Side-chain substitutions in a minibinder against a short-chain dehydrogenase/reductase

The surface this binder covers is made up of a β-strand, the loop leading into it, and the helices on either side. It belongs to a short-chain dehydrogenase/reductase from a Porphyromonadaceae bacterium. All structures and changes in binding described here come from a computational model, and none has been measured in the lab.

The target sequence is: MIVSQQNIKNEKNSIHNRNKFRFRKIINISSSIGLSVDIPLSSVYAMSKFALEGLSEGVYYELKSQNIDIHLVEPGGFRSSLGANAFMIQPGKNSVYGEINECLNTYLESKATDIHCPHTDMEDIVKTVYKLATGEIDSFRNLVGGDAKEILDLRSNNSIEEYLQRIGSRFIR

The starting 64-residue binder is: MSVEEENMEAIRRILNGEDPEVDDPAVRKELESLRAMLKAHGAPVKASLVPVPEDGRYFAIIKS

Backbone model:
């Protein structure tokens, strides 16, 4: 067998230089649901956001070795239109999930109109992303919205069983 | 419109689902490489590059 060590010496140097990125920061738009799931019918969305959290944490070291910083932004859900509703499970009209879907819609509507309920503003997300981009802040995880912070506190201060029971009481009769 | 205001508007548009055109061919090639890498790993995410006002650097926004 002849090994083709080709005569193309210039390719070695090209390979080392041509994949260098100009960007020095990656800012991943996740969700508070990527850290703690607090609504039903969100499993596909939650899975994608949990994966983004895991990916970001998993590649942190490799990126840092290349002088690239990676950051996460975790907005709350009520006023965030980051496409969350587009990825929610939509039960069919004869689904056994019709009742929990109605509870979910009622819950979301009541939270949207409650002046005492914490929420997430799109402009706060934009500001947070820009602060990370300019280096004004440098934290790895960046929750945005009082609602996001509140639910992470609830998850962190309780066992998963207590959390699931407490969240479930909002939607399960 | 200041550079800060332009950059924040670009971020806002990306967060609202827009995919802004990249005029600089070198930056466009870099963005295409990032997207190809994400796709090759089966990551159903979108990537955009936004300039930072200082040093001519860029940052990537990735959303799922």

The binder's second strand pairs with the target strand through backbone hydrogen bonds. Its first helix lies against the target helix carrying E123, V126 and Y130, and its second helix meets the target loop from F21 to F23. Each candidate makes one substitution in the baseline, the best design so far, and only a substitution that improves the prediction is carried forward.

What does E30->Y do in the binder's second helix? Predicted affinity is lower. The glutamate lies against target F21, R22 and F23 and hydrogen bonds to the R22 backbone. Tyrosine instead meets target I26, in a shifted pose that brings binder L38 onto target L55. The new contacts apparently do not make up for letting go of the loop.

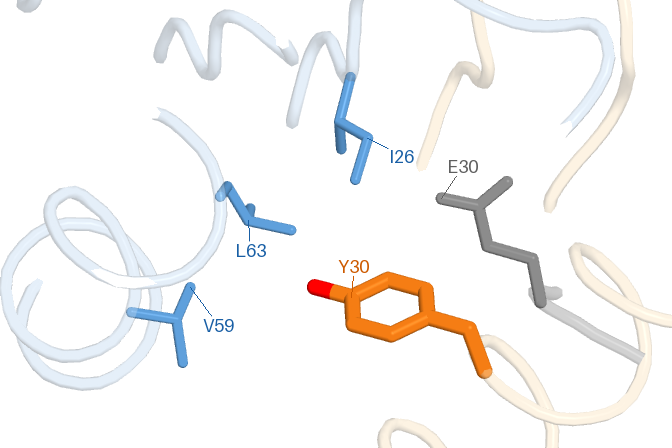
E30->Y near target I26, V59 and L63, with the old binder laid onto the new pose, the old side chain gray, the new one orange and target residues blue. Throughout, dashed lines are the polar contacts of just the one model drawn; only those that persist from model to model count as bonds in the text.

How does E30->D fare at the same position? Predicted binding is essentially unchanged, so E30 stays. Aspartate keeps the negative charge but is one carbon shorter, and of the glutamate's partners it retains only target F21. The contacts do not explain why this loss is tolerated.

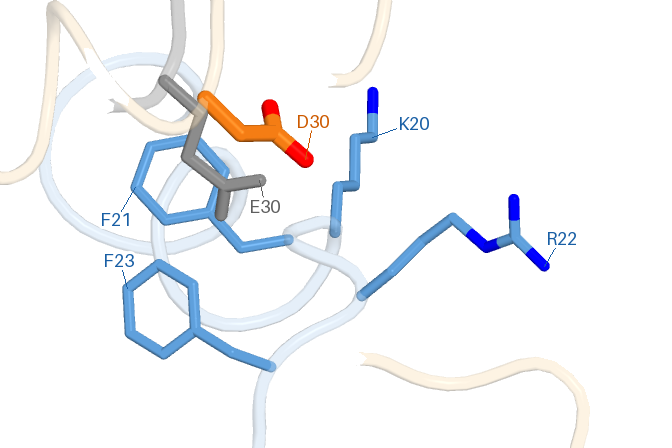
E30->D beside target K20, F21, R22 and F23.

What follows from M8->Q in the first helix? It is predicted to improve binding and joins the baseline. Methionine touches target V126, K127 and Y130, while glutamine keeps V126 and Y130. Elsewhere, binder L34 gains contact with target F21. A polar side chain of similar length may suit a spot next to a lysine, although no new hydrogen bond appears.

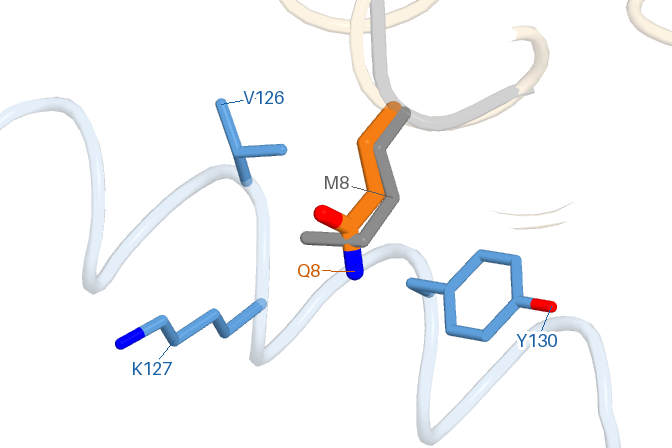
M8->Q with target V126, K127 and Y130.

What is the effect of V45->I in the first strand? This candidate is expected to be a weaker binder. Valine has no consistent target contact, and isoleucine only grazes target L55. Binder Y58 gains a backbone hydrogen bond with target R24, but binder E30 loses a salt bridge to R22 and a hydrogen bond to the F23 backbone, and binder L34 leaves F21. The cost may lie in this looser hold on the target loop.

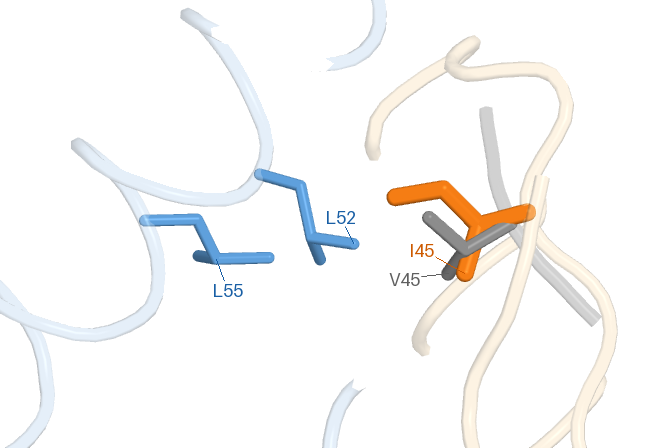
V45->I near target L52 and L55.

How does the design respond to L15->H in the first helix? Predicted affinity is far lower. Leucine nestles among target I29, M122, I125 and V126, whereas with histidine the model cannot place the binder with confidence. A flat, polar ring is probably a poor match for this hydrophobic patch, which offers its nitrogens little in exchange for the water they would lose.

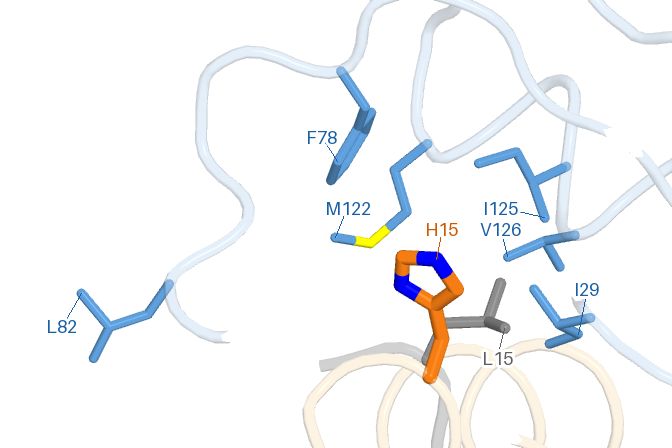
L15->H among target I29, F78, L82, M122, I125 and V126.

What happens with A60->E in the second strand? By the model, this candidate is much less likely to bind. Alanine sits against target F23 and I26 while its backbone pairs with target K25 and I27. No reliable pose emerges for glutamate, plausibly because it would bury a larger, charged group among nonpolar side chains.

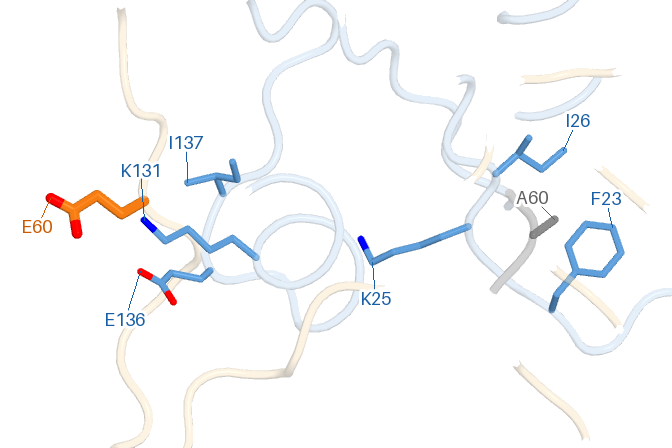
A60->E laid onto the earlier design's pose, with target F23, K25, I26, K131, E136 and I137.

And what of A60->F? It is predicted to impair binding, though less severely. Phenylalanine preserves the backbone pairing and the contact with target F23 but loses I26. The pose shifts, breaking binder E30's salt bridge to target R22 and separating binder L34 and L49 from target F21 and F23, respectively. Together, the two substitutions suggest that there is room here only for a small side chain.

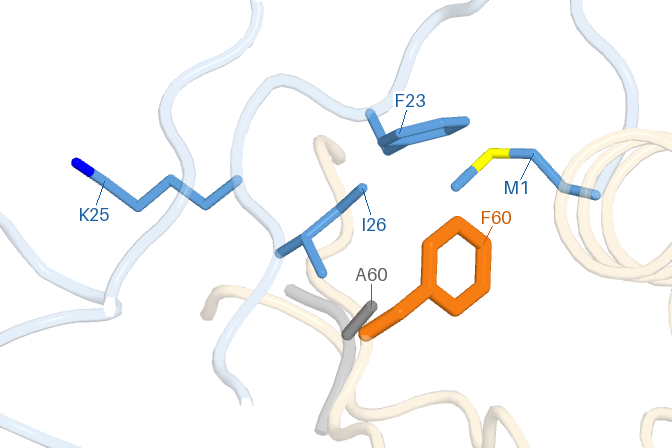
A60->F with target M1, F23, K25 and I26.

Does I62->L, farther along the second strand, change anything? Predicted affinity is higher, and L62 is carried forward. Both isomers touch target I26 and N28 and form backbone hydrogen bonds with I27 and I29. The new contact is elsewhere, between binder V45 and target L52. Moving the side chain's branch away from the backbone may let the neighbouring surfaces settle closer.

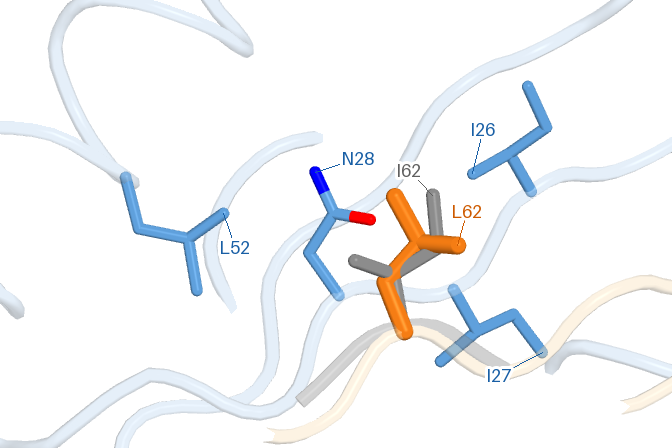
I62->L beside target I26, I27, N28 and L52.

What comes of V52->N in the first strand? The result is expected to be a stronger binder and becomes the baseline. Valine only brushes target A133, whereas asparagine hydrogen bonds to its backbone. Binder E54 gains contact with target T134, while binder P53 loses target Y130 and T134, and binder F59 loses target V129. The new bond seems to outweigh these losses, perhaps because backbone groups near a helix end are often free to take a partner.

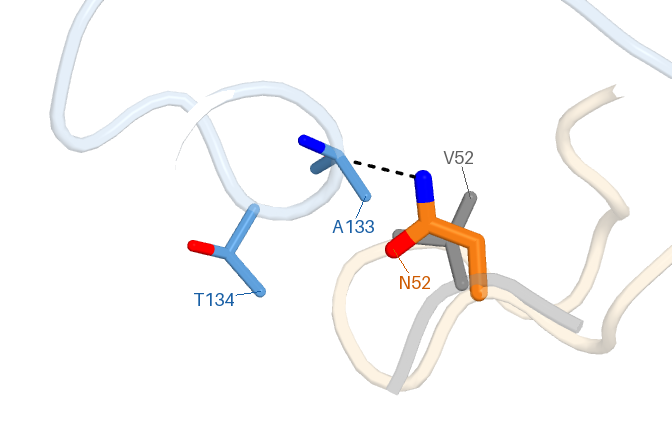
V52->N with target A133 and T134.

How does S64->Q at the binder's C-terminus compare? Predicted affinity is about level, and serine remains. Serine hydrogen bonds to target K49. Glutamine bonds to both S48 and K49 and also rests against K49 and L52 of the target. Holding a long, flexible side chain still at a chain end may cost as much as these contacts return.

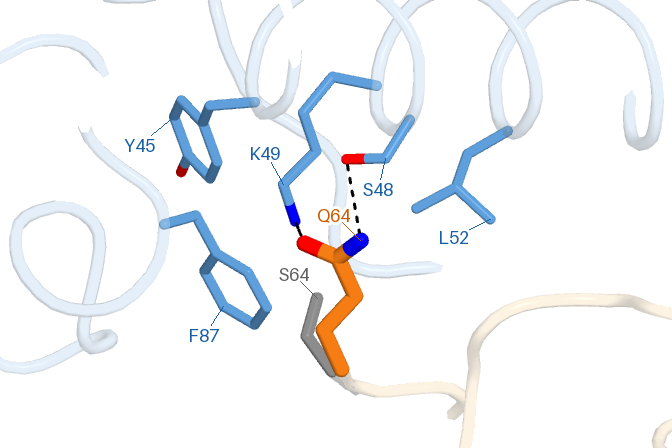
S64->Q near target Y45, S48, K49, L52 and F87.

What does E30->D do now that the baseline carries Q8, N52 and L62? This time it is predicted to improve binding, and it is kept. Glutamate here touches target F21 and R22, while aspartate touches F21 and F23, and both hydrogen bond to the R22 backbone. The earlier aspartate candidate lacked that bond and the F23 contact, which suggests that the shorter side chain's value depends on how the rest of the binder sits.

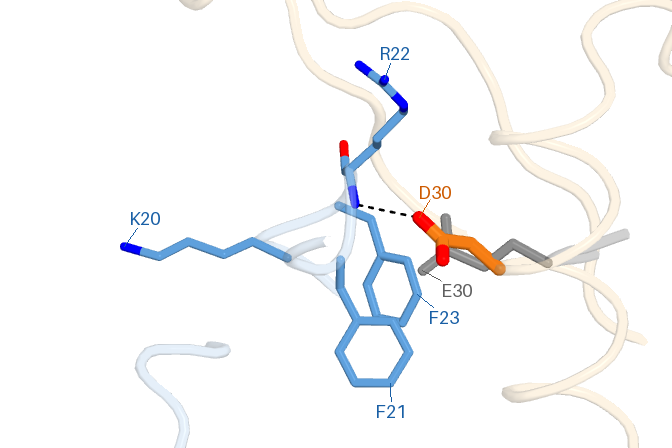
E30->D with target K20, F21, R22 and F23.

With D30 in place, how does S64->Q fare? It is about as likely to bind as the baseline, by the model, and is not adopted. Glutamine again adds a hydrogen bond to target S48 alongside the one serine makes to K49. In neither background does the extra bond bring a predicted gain.

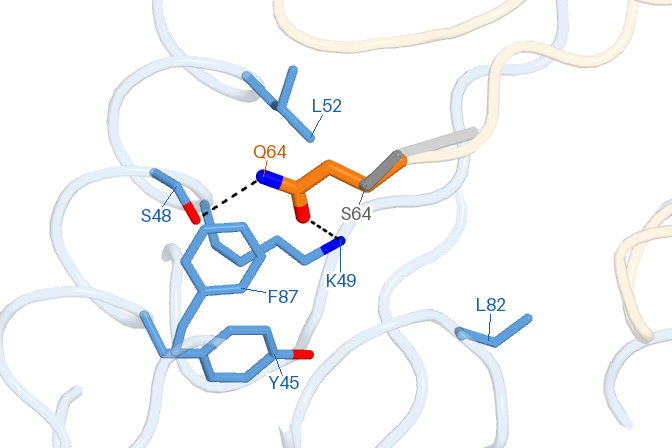
S64->Q among target Y45, S48, K49, L52, L82 and F87.

What about P53->K in the loop between the binder's strands? Predicted affinity is lower. Proline rests on target T134 in this baseline, but lysine finds no lasting partner, and binder E54 loses T134 too. Contacts appear between binder V27 and target R22, and between binder M37 and target I2 and V3, without compensating. Proline's rigidity may help hold this loop against the target helix.

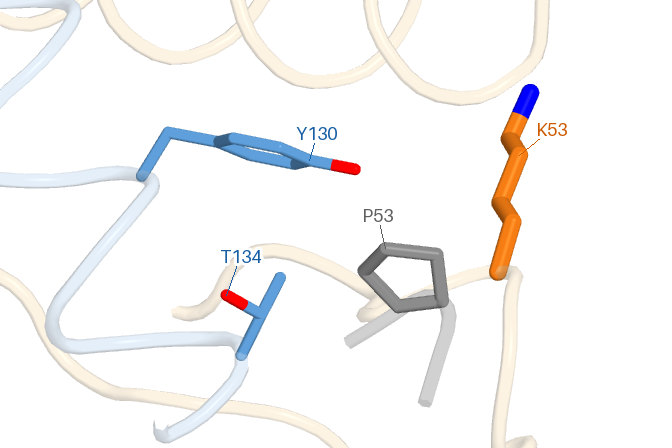
P53->K near target Y130 and T134.

Where does L15->M leave the design? Expected binding is little changed, so leucine stays. Methionine keeps leucine's contacts with target I29, M122 and I125 but not V126. Set beside the histidine result, this suggests that the patch needs a nonpolar side chain and allows some freedom in its shape.

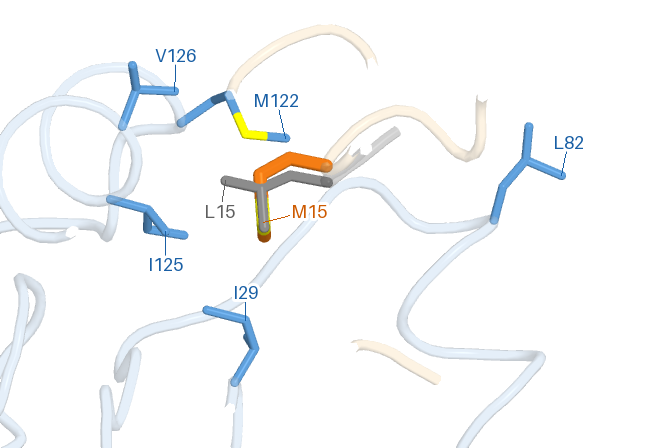
L15->M with target I29, L82, M122, I125 and V126.

How does V45->I behave in the present baseline? It is again predicted to impair binding. Valine now touches target L52, as does isoleucine, but the substitution costs binder P44 its own contact with that residue. The disrupted contacts differ between the two V45->I candidates, yet in both the extra carbon seems to unsettle other parts of the interface.

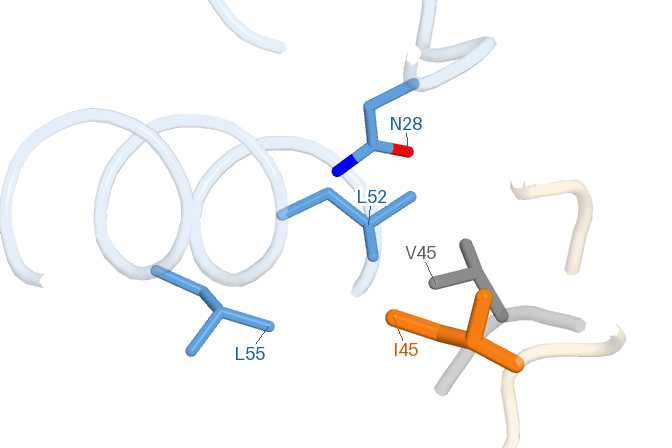
V45->I beside target N28, L52 and L55.

What results from K63->R in the second strand? Predicted affinity stays about the same, and the baseline keeps lysine. Lysine makes only glancing contact with target L82, while arginine lies against target I29. Neither forms a salt bridge with the target, and the two long, positive side chains appear interchangeable here.

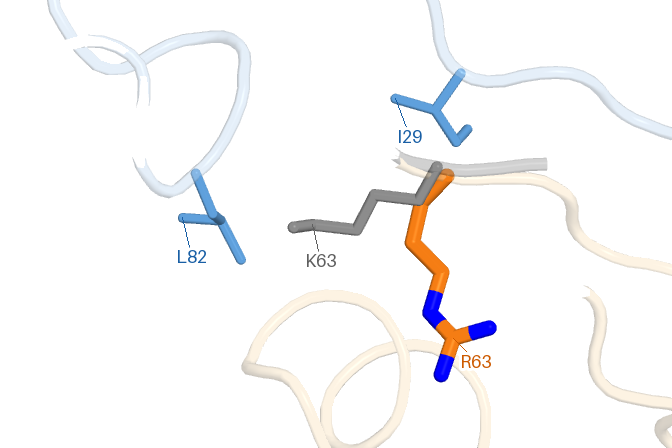
K63->R with target I29 and L82.

What does the model make of F59->I in the same strand? This candidate is expected to be a much weaker binder. Both side chains touch target K25, I27 and A133. Elsewhere, binder L49 loses target F23 and binder K63 gains target I29. These changes hardly explain so large a drop, though isoleucine may fill the space less completely than the broad aromatic ring.

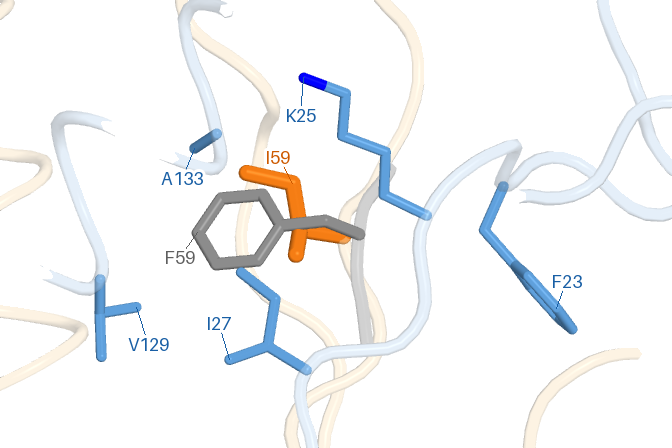
F59->I among target F23, K25, I27, V129 and A133.

How does the neighbouring Y58->R turn out? Predicted affinity is far lower. Tyrosine lies against target R22 and F23 and makes a backbone hydrogen bond with R22. Arginine keeps only the backbone bond, although binder D30 gains contact with R22. Losing the ring's packing is the likely cause, and a positive charge may also be unwelcome beside this arginine-rich target loop.

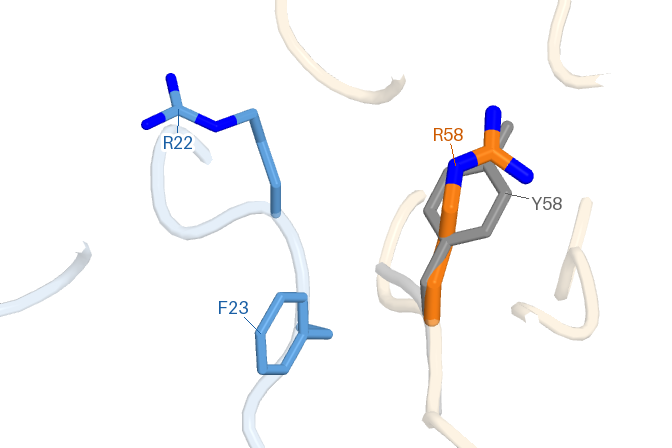
Y58->R beside target R22 and F23.

The best design combines M8->Q, E30->D, V52->N and I62->L. Its predicted affinity is far higher than that of the starting binder, and its interface is modelled with confidence. Its sequence is: MSVEEENQEAIRRILNGEDPEVDDPAVRKDLESLRAMLKAHGAPVKASLVPNPEDGRYFAILKS

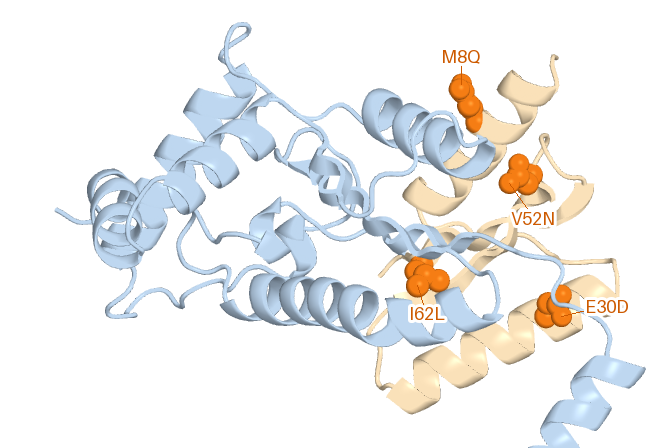
The whole final complex, with the target pale blue, the binder pale orange and the side chains that differ from the start as orange spheres.

Against this target, the predictions favor a binder strand whose backbone pairs with target R22, K25, I27 and I29. Along that binder strand they prefer aromatic rings at 58 and 59, a small alanine at 60, and leucine over isoleucine at 62. In the binder's first helix, position 15 needs a nonpolar side chain such as leucine or methionine for the patch around target I29, M122 and I125, while glutamine is preferred to methionine at 8.

Around this core, the predictions favor hydrogen bonds to the target backbone, from binder N52 to target A133 and, once the other retained substitutions are present, from binder D30 to target R22. They also favor keeping valine at binder position 45 and proline at 53, and show no preference between the residues tried at 63 or at 64. The binder changes to avoid most are a polar ring at 15, a charge at 60 and the loss of either aromatic ring at 58 or 59, followed by added bulk at 30, 45 or 60.